# A nanobody against a bacterial TIR domain

How can a binder hold a surface made largely of loops? This site, on a TIR domain-containing protein from Actinomycetes, mixes glycine-rich backbone with charged side chains, and polar groups that give up water on binding need new partners. The binder is a 117-residue nanobody.

Target sequence: MTIQTVRIFLSWCRRDKVHKEALLHDLRPALRLFTDLRVEWWGDDRLMVGEEFTPAIVDRIDECDFGLLLTSTHYLVSPYIRKHELPRFAGPAADKGALPVMLGVLPPFGSEIDFGGLAELNMFSREGKSYSATTGPRRAEFAIDLAAEIRRRALGQNGYTAA

Starting nanobody: QVQLQESGGGLVQPGGSLRLSCAASGSTDDITHMGWYRQAPGKQRELVAAISRKGMTDYADSVKGRFTISRDNAKNTVYLQMNSLKPEDTAVYYCTAFDSYLTRRYWGQGTQVTVSS

Predicted complex (target, then binder):
């Protein structure tokens, strides 16, 4: 049995730290249940300290297999994300795959708002709700479903087709 | 898998026009953008134009104002209208499509465009 290693760039806005940490608290154990997948997180090291901000981020995006985009209104208005992260994952110039997650509330995609290409992607949510709108056991369910989607992406990207 | 079929290349005089077409078939539900790259002899492949499913566009500076990319979503087909062609536009033009779900870029076989008097 070959274990597939996937490098995921975590794209998130500092203002969403509480929800980001809550989601990862449940997501990491859910991913460890898979015996055929090892996930390595790129980009979450902003919490760990010390790294040069812009050059390190560019290198991490270049080295990742795809981006997990923790989206919210805060995410959409972040100048840093709009300039340095989002164009790599969404829009006509994207060169990396993306799994956007509805972490926080987003305005409707039919509005006059510039979503930077996010409207073209299949946004992950449960029952149309953001992670921030879930509580209690539904947060664990969100994380479990997201873990399964991450596995499908990782194994599909490497040519493996899950039954 | 996605297959891309280009058409519309050929020989044209400077100042002339050509229209390239590219039809996508197969598992196209996750294709987020399509477009063209070109490669001249001895040069690296470079972006010409790209268009997303909802019509966002990106153009190389060298073709802005002369080339127009468009998309027919019902036919999964993109078109490149090339006007005011110059000898430096001579290249093999490759259709491309990007699948954001599989993180995979697909390429067509290429079509030759030659601009010569």
């Amino acid at each position: 049995m070959t274990i597939q290693t996937v490098r995921i760039f975590l794209s998130w806005c500092r203002r969403d730290k509480v929800h980001k940490e809550a989601l990862l608290h449940d997501l990491r154990p859910a991913l460890r249940l898979f015996t055929d997948l090892r996930v390595e997180w790129w980009g979450d090291d902003r919490l760990m300290v010390g790294e040069e901000f812009t050059p390190a981020i560019v290198d991490r995006i270049d080295e990742c297999d795809f981006g997990l985009l923790l989206t919210s209104t805060h995410y959409l208005v972040s100048p840093y994300i709009r300039k340095h992260e989002l164009p790599r994952f969404a829009g006509p110039a994207a060169d990396k795959g993306a799994l956007p997650v509805m972490l926080g509330v987003l305005p409707p995609f039919g509005s006059e708002i510039d979503f930077g290409g996010l409207a073209e992607l299949n946004m992950f949510s449960r029952e149309g709700k953001s992670y921030s709108a879930t509580t209690g056991p539904r947060r664990a369910e969100f994380a479990i479903d997201l873990a399964a989607e991450i596995r499908r992406r990782a194994l599909g990207q490497n040519g493996y087709t899950a039954a | 898998q996605v297959q891309l079929q280009e058409s519309g290349g050929g020989l044209v005089q400077p100042g002339g026009s050509l229209r390239l077409s590219c039809a996508a078939s197969g598992s196209t539900d996750d294709i987020t953008h399509m477009g063209w790259y070109r490669q001249a002899p001895g040069k690296q492949r470079e972006l010409v134009a790209a268009i997303s499913r909802k019509g966002m566009t990106d153009y190389a500076d060298s073709v802005k104002g002369r080339f127009t990319i468009s998309r027919d979503n019902a036919k999964n087909t993109v078109y490149l209208q090339m006007n005011s062609l110059k000898p430096e536009d001579t290249a093999v033009y490759y259709c491309t499509a990007f699948d954001s779900y599989l993180t995979r870029r697909y390429w067509g076989q290429g079509t030759q465009v030659t601009v010569s008097s």

Residues are numbered sequentially along each chain, with no antibody numbering scheme. All structures and changes in binding described here are computed predictions, not observations. Each variant is built on and compared with the current lead, which at first is the starting nanobody.

## 1. What does p.His33Glu do in CDR1?

The binder's His33 rests against the target's Pro92 and Ala94 and hydrogen-bonds to the Pro92 backbone. The swap is predicted to destabilize the complex severely and is dropped. No reliable binding arrangement emerges. Glutamate probably suits this loop poorly because it has no ring and cannot donate to a backbone carbonyl.

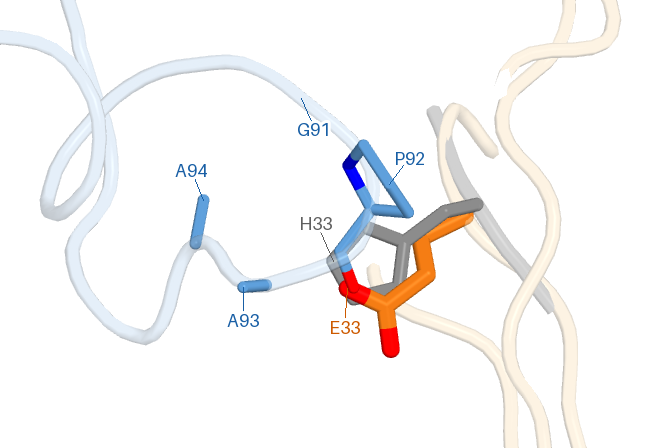
The p.His33Glu variant laid onto the earlier pose near target Gly91 to Ala94, with the old side chain gray, the new one orange and target residues blue. In every panel, a dashed line is a polar contact in that particular model; the discussion ignores those that don't recur across predictions.

## 2. How does p.Asp58Ala fare beside a proline?

The binder's Asp58, in CDR2, lies against target Pro92. Alanine here is predicted to stabilize the complex, and this variant becomes the current lead. The proline contact remains, and the binder's Ser100 adds a hydrogen bond to the backbone of target Ala98. A methyl group is plausibly cheaper to bury beside a nonpolar ring than a carboxylate.

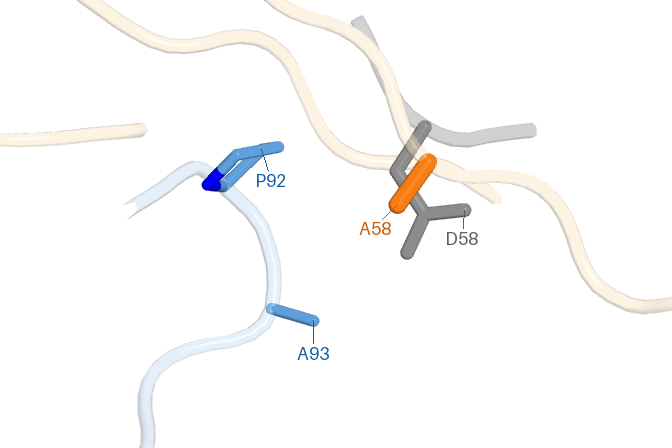
The p.Asp58Ala swap beside target Pro92 and Ala93.

## 3. What follows from p.Ser100Leu in CDR3?

The binder's Ser100 hydrogen-bonds to the backbone of target Ala98 through both its main chain and its side chain. Strong destabilization is predicted, so serine stays. The variant has no dependable pose. Leucine likely crowds the target's strand while offering it no polar partner.

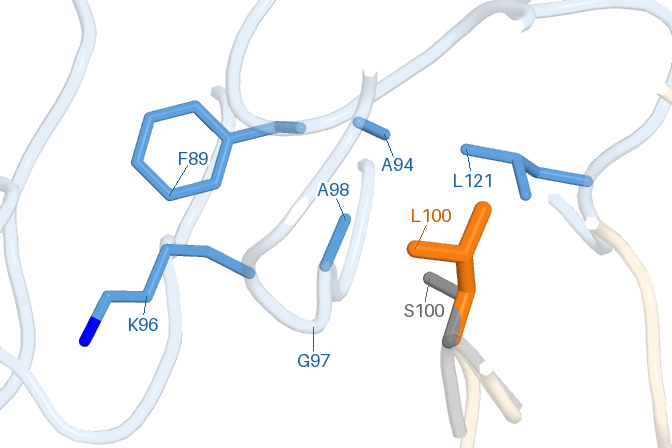
The p.Ser100Leu swap with target Phe89, Gly97, Ala98 and Leu121.

## 4. What happens with p.Phe98Lys?

The binder's Phe98, in CDR3, lies across target Asp95, Lys96 and Gly97. Lysine is predicted to destabilize the complex greatly and is not kept. Its placement cannot be modelled with confidence. Despite the nearby aspartate, a flexible, charged chain seems a poor substitute for a flat, nonpolar face.

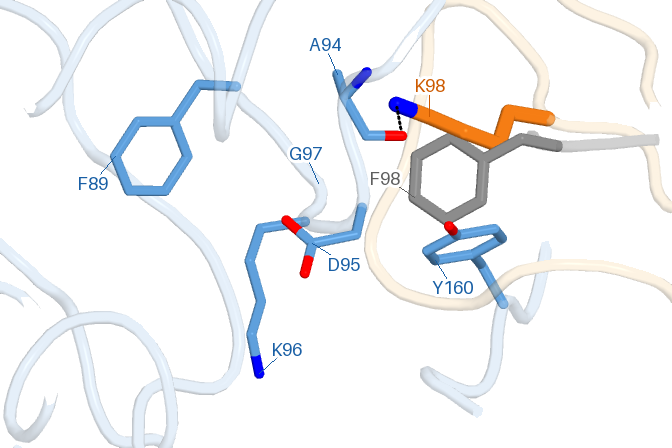
The p.Phe98Lys swap near target Ala94, Asp95, Lys96 and Gly97.

## 5. How does p.Arg53Ser affect CDR2?

The binder's Arg53 uses its backbone to hydrogen-bond to target Glu120. The swap is predicted to destabilize the complex, and arginine remains. Serine only grazes Glu120, and the side-chain bond from binder Ser100 to target Ala98 disappears. A long, positive side chain may help hold this loop near the glutamate.

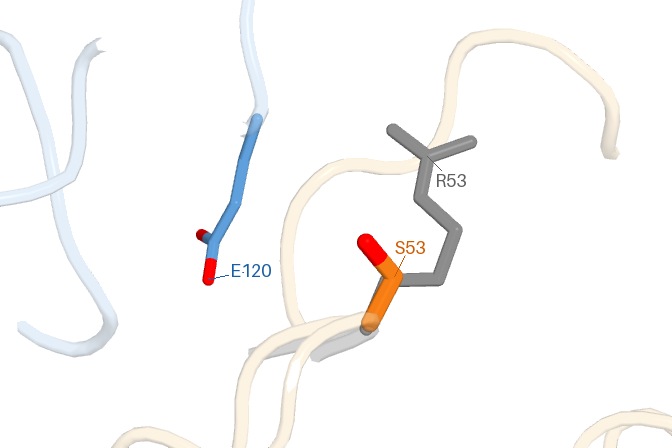
The p.Arg53Ser swap next to target Glu120.

## 6. Where does p.Thr103Tyr leave CDR3?

The binder's Thr103 hydrogen-bonds to the backbone of target Asp65 and contacts Lys96, Gly97 and Gln157. With tyrosine, a large destabilization is predicted, and the current lead stands. No trustworthy pose is found. The ring may be too bulky for a position so closely surrounded.

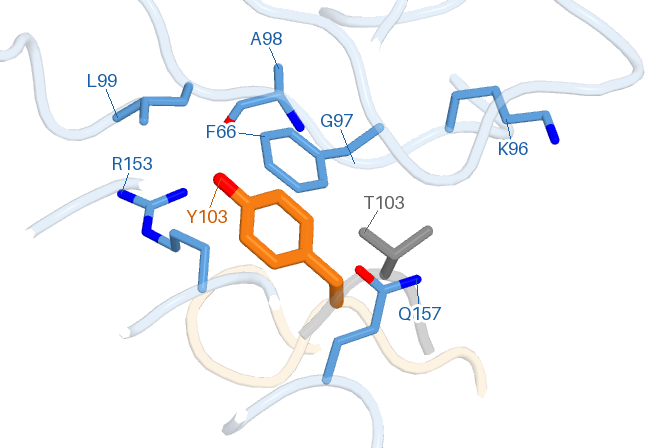
The p.Thr103Tyr variant laid onto the earlier pose near target Lys96, Gly97, Arg153 and Gln157.

## 7. What is the effect of p.Ala50Pro?

The binder's Ala50, at the start of CDR2, sits against target Pro92. This swap is predicted to destabilize the complex sharply and is discarded. The new proline touches target Pro92 and Ala93, and binder Thr103 gains a bond to the Gly97 backbone. However, binder Phe98 leaves Gly97, and Ser100 loses its side-chain bond to target Ala98. Proline's constrained backbone may distort the nanobody and shift its fit.

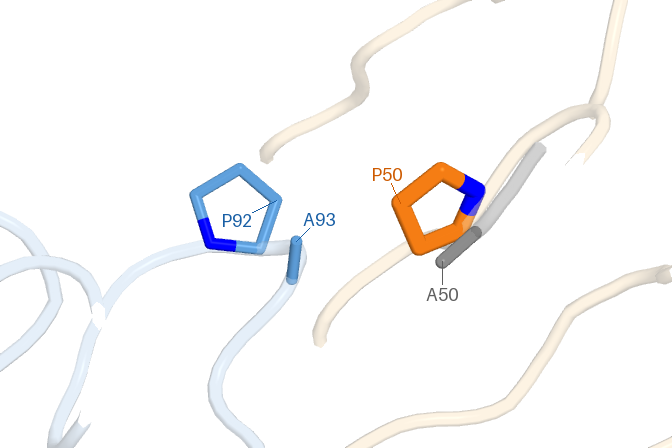
The p.Ala50Pro swap beside target Pro92 and Ala93.

## 8. What does p.Thr32Glu change at the edge of the site?

The binder's Thr32, in CDR1, only brushes target Glu120 and Leu121. Glutamate is predicted to destabilize the complex and is set aside. It does contact Leu121 and hydrogen-bond to the backbone of target Gly91, but placing a negative charge near Glu120 may cost more than those contacts return.

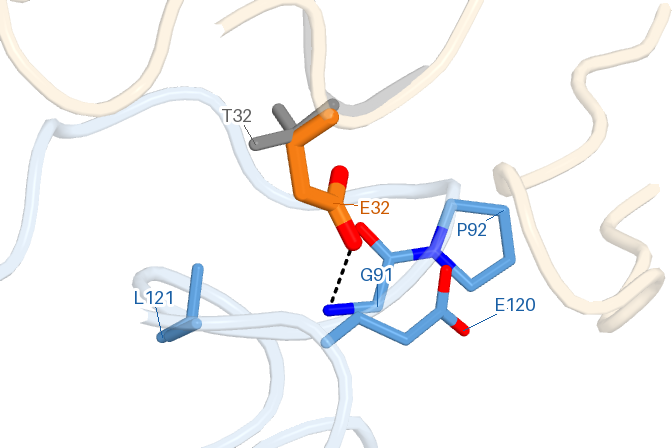
The p.Thr32Glu swap with target Gly91, Pro92, Glu120 and Leu121.

## 9. How does the site respond to p.Ser100Asn?

The binder's Ser100 is still bonded to the backbone of target Ala98. Stabilization is predicted, making this variant the current lead. Asparagine keeps a side-chain bond to that backbone, though the main-chain pairing goes, and it reaches target Gly97 and Leu121. Binder Thr103 gains a bond to target Gln157, while Leu102 eases off Gly156. Unlike leucine, the amide can apparently fill space while satisfying the strand's polar groups.

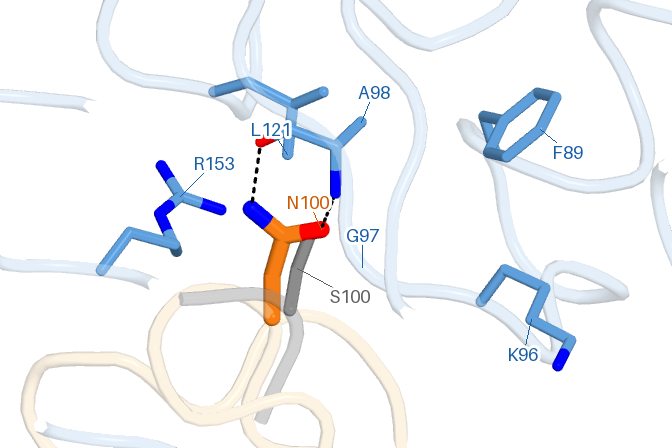
The p.Ser100Asn swap with target Gly97, Ala98, Leu121 and Arg153.

## 10. What comes of p.Thr32Ser + p.Ala50Thr?

The binder's Thr32 skims target Glu120 and Leu121, and Ala50 meets Pro92. Together the swaps are predicted to destabilize the complex heavily, and neither is kept. Ser32 hardly reaches Glu120. Thr50 adds a bond to the Pro92 backbone, but binder His33 loses its packing against target Ala94. Crowding at position 50 would fit the proline result, although the two swaps cannot be judged separately.

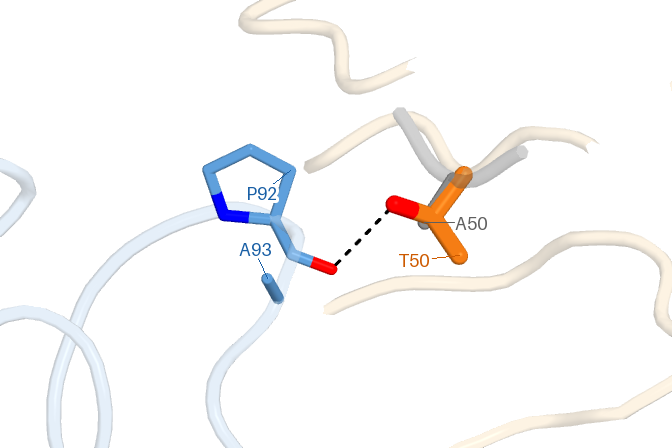
The p.Ala50Thr swap beside target Pro92 and Ala93.

## 11. What does p.Tyr101Phe + p.Thr103Asn do to CDR3?

The binder's Tyr101 leans on target Arg153, while Thr103 contacts Lys96 and Gly97 and hydrogen-bonds to Gln157. The pair is predicted to stabilize the complex, and both swaps enter the current lead. Phe101 spans target Arg152 and Arg153, with its backbone bonded to Gln157. Asn103 bonds to the backbones of target Asp65 and Gly97 and still touches Gly97. Broader ring contact, an amide suited to exposed backbone, or both could explain the gain.

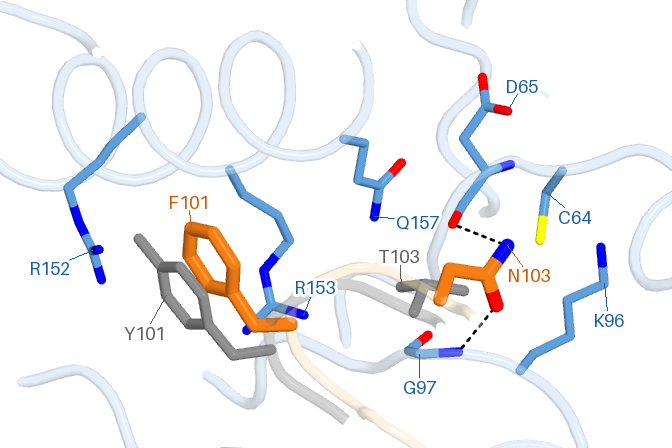
The p.Tyr101Phe + p.Thr103Asn swaps with target Asp65, Gly97, Arg152, Arg153 and Gln157.

## 12. How does p.Asn100Tyr + p.Phe101Tyr turn out?

The binder's Asn100 touches target Gly97 and bonds to Ala98 and Arg153; Phe101 covers Arg152 and Arg153 and bonds to Gln157. The prediction is a major destabilization, so the current lead is unchanged. Tyr100 makes extensive contacts, including bonds to the backbones of target Phe89 and Ala98, but Tyr101 retains only Arg153. Binder His33 exchanges target Ala94 for a bond to Gly91. Bulk at position 100 may shift the whole binder, though neither swap is isolated.

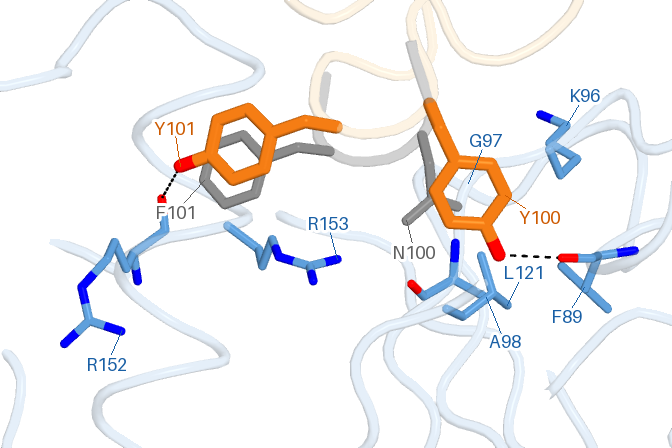
The p.Asn100Tyr + p.Phe101Tyr swaps with target Phe89, Ala98, Leu121, Arg152 and Arg153.

## 13. What does p.Leu102Tyr bring to CDR3?

The binder's Leu102 makes glancing contact with target Gly156 and Gln157. Tyrosine is predicted to destabilize the complex and is left out. It settles against Gly156, but binder Asn100 loses its bonds to target Ala98 and Arg153, and Ser52 packs less against Glu120. Accommodating the ring may pull CDR3 out of position.

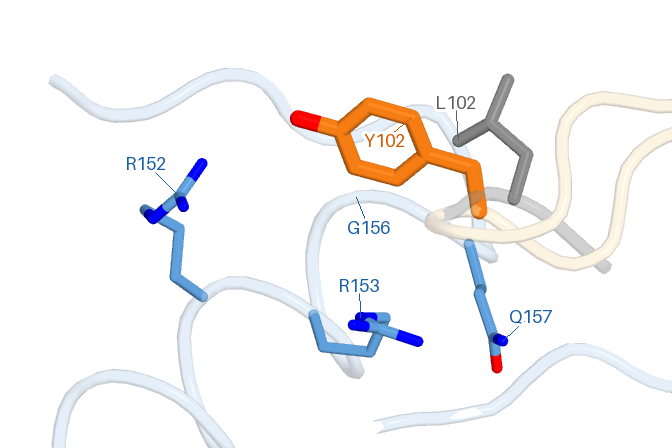
The p.Leu102Tyr swap near target Arg153, Gly156 and Gln157.

## 14. How does p.Phe98Gln compare?

The binder's Phe98 still covers target Asp95, Lys96 and Gly97. Severe destabilization is predicted for glutamine, so phenylalanine stays. As with lysine, there is no credible pose. Since glutamine is neutral, the shared problem is probably the loss of the nonpolar ring more than charge.

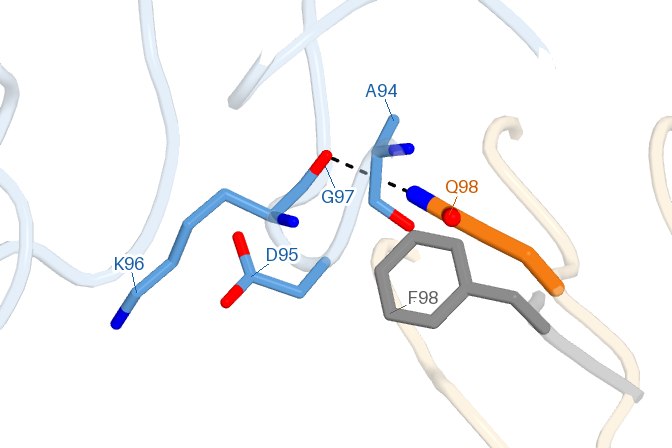
The p.Phe98Gln swap beside target Ala94 to Gly97.

## 15. What difference does p.Phe98Tyr make?

This swap adds only a hydroxyl to the binder ring lying over target Asp95, Lys96 and Gly97. It is predicted to destabilize the complex greatly and is rejected. Tyrosine keeps those contacts and adds bonds to the Lys96 and Gly97 backbones, so the contacts do not explain the result. All three replacements do add polarity, which may be costly to bury here.

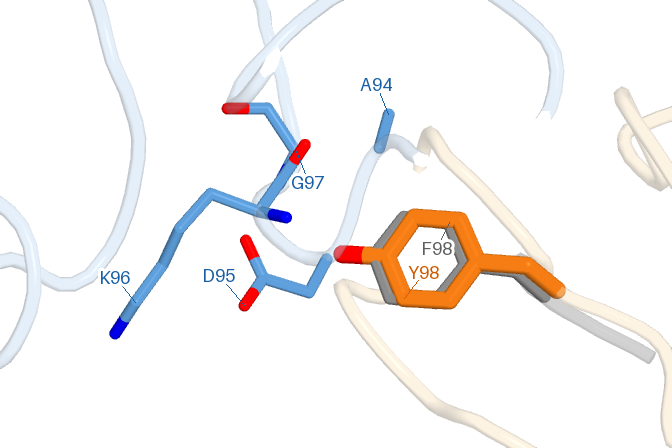
The p.Phe98Tyr swap beside target Ala94 to Gly97.

## 16. What results from p.Ser52Thr?

The binder's Ser52, in CDR2, touches and hydrogen-bonds to target Glu120. Threonine is predicted to stabilize the complex and joins the current lead. It preserves that bond and also contacts target Gly91 and Pro92, while binder Lys54 gains packing against Ala119. The added methyl likely fills a small gap without displacing the hydroxyl.

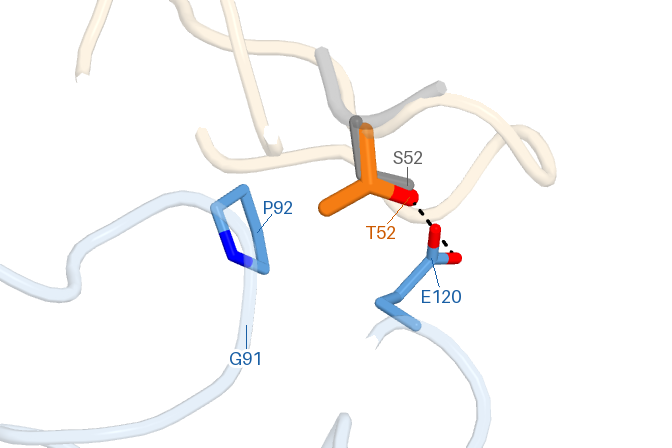
The p.Ser52Thr swap with target Gly91, Pro92 and Glu120.

## 17. How does p.Arg53Lys + p.Thr57Val affect CDR2?

The backbone of binder Arg53 bonds to target Glu120, and Thr57 scarcely reaches Pro92. Predicted stability is essentially unchanged, and the current lead is retained. Lys53 keeps the bond, and Val57 remains peripheral. Alongside the serine result, this suggests that either long, basic residue serves at position 53, though lysine is not tested alone.

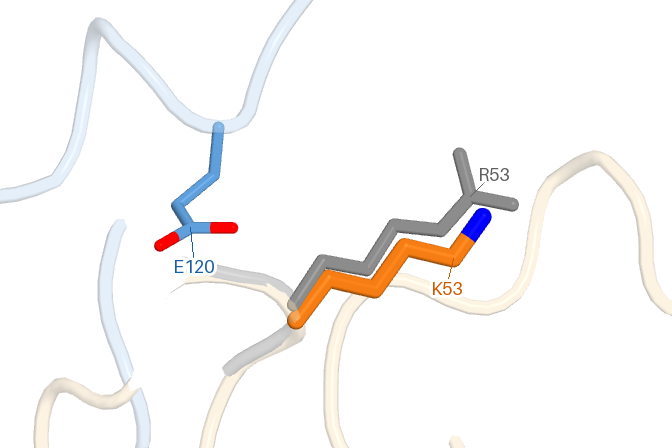
The p.Arg53Lys swap next to target Glu120.

## 18. What happens with p.Leu102Gln?

In the current lead, binder Leu102 rests on target Gly156. The swap is predicted to leave the complex about as stable as before and is not carried forward. Glutamine replaces the packing with a bond to the Gly156 backbone, apparently an even trade. This position seems to accept flexible, mid-sized side chains more readily than a ring.

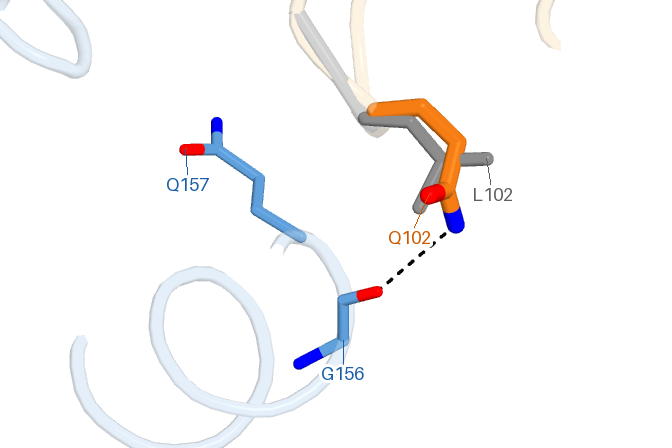
The p.Leu102Gln swap near target Gly156 and Gln157.

## Which design comes out best?

The best is variant 16, carrying p.Ser52Thr + p.Asp58Ala + p.Ser100Asn + p.Tyr101Phe + p.Thr103Asn. Its complex is predicted to be far more stable than the starting one, and its interface is modelled with confidence.

Final nanobody: QVQLQESGGGLVQPGGSLRLSCAASGSTDDITHMGWYRQAPGKQRELVAAITRKGMTAYADSVKGRFTISRDNAKNTVYLQMNSLKPEDTAVYYCTAFDNFLNRRYWGQGTQVTVSS

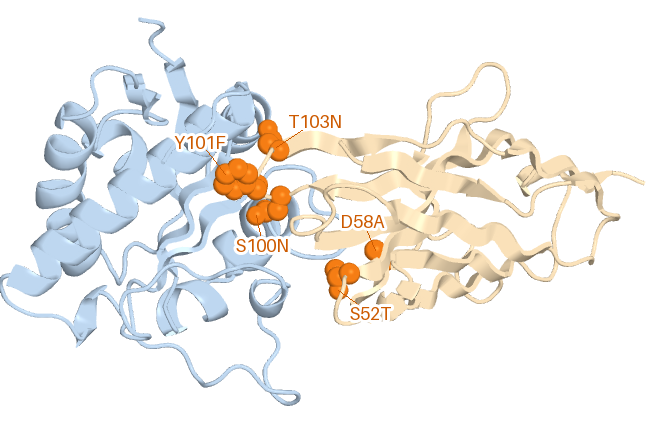
The whole final complex, with the target pale blue, the binder pale orange and side chains that differ from the start as orange spheres.

## What does this target want from a binder?

Around target Pro92, the predictions favor the binder's His33 with small, nonpolar residues at 50 and 58. At target Glu120, they favor threonine at binder position 52 and a long, basic residue at 53.

In CDR3, they favor phenylalanine at 98 over the target's Asp95 to Gly97 loop, and a compact, polar asparagine at 100 against the Ala98 backbone. Binder Phe101 and Asn103 are favored as a pair, the ring on the target's arginines and the amide on exposed backbone.

They disfavor glutamate at binder positions 32 and 33, proline at 50, added polarity at 98, leucine at 100 and tyrosine at 102 or 103. An extra hydrogen bond is not enough by itself: several variants gain one and are still predicted to destabilize the complex.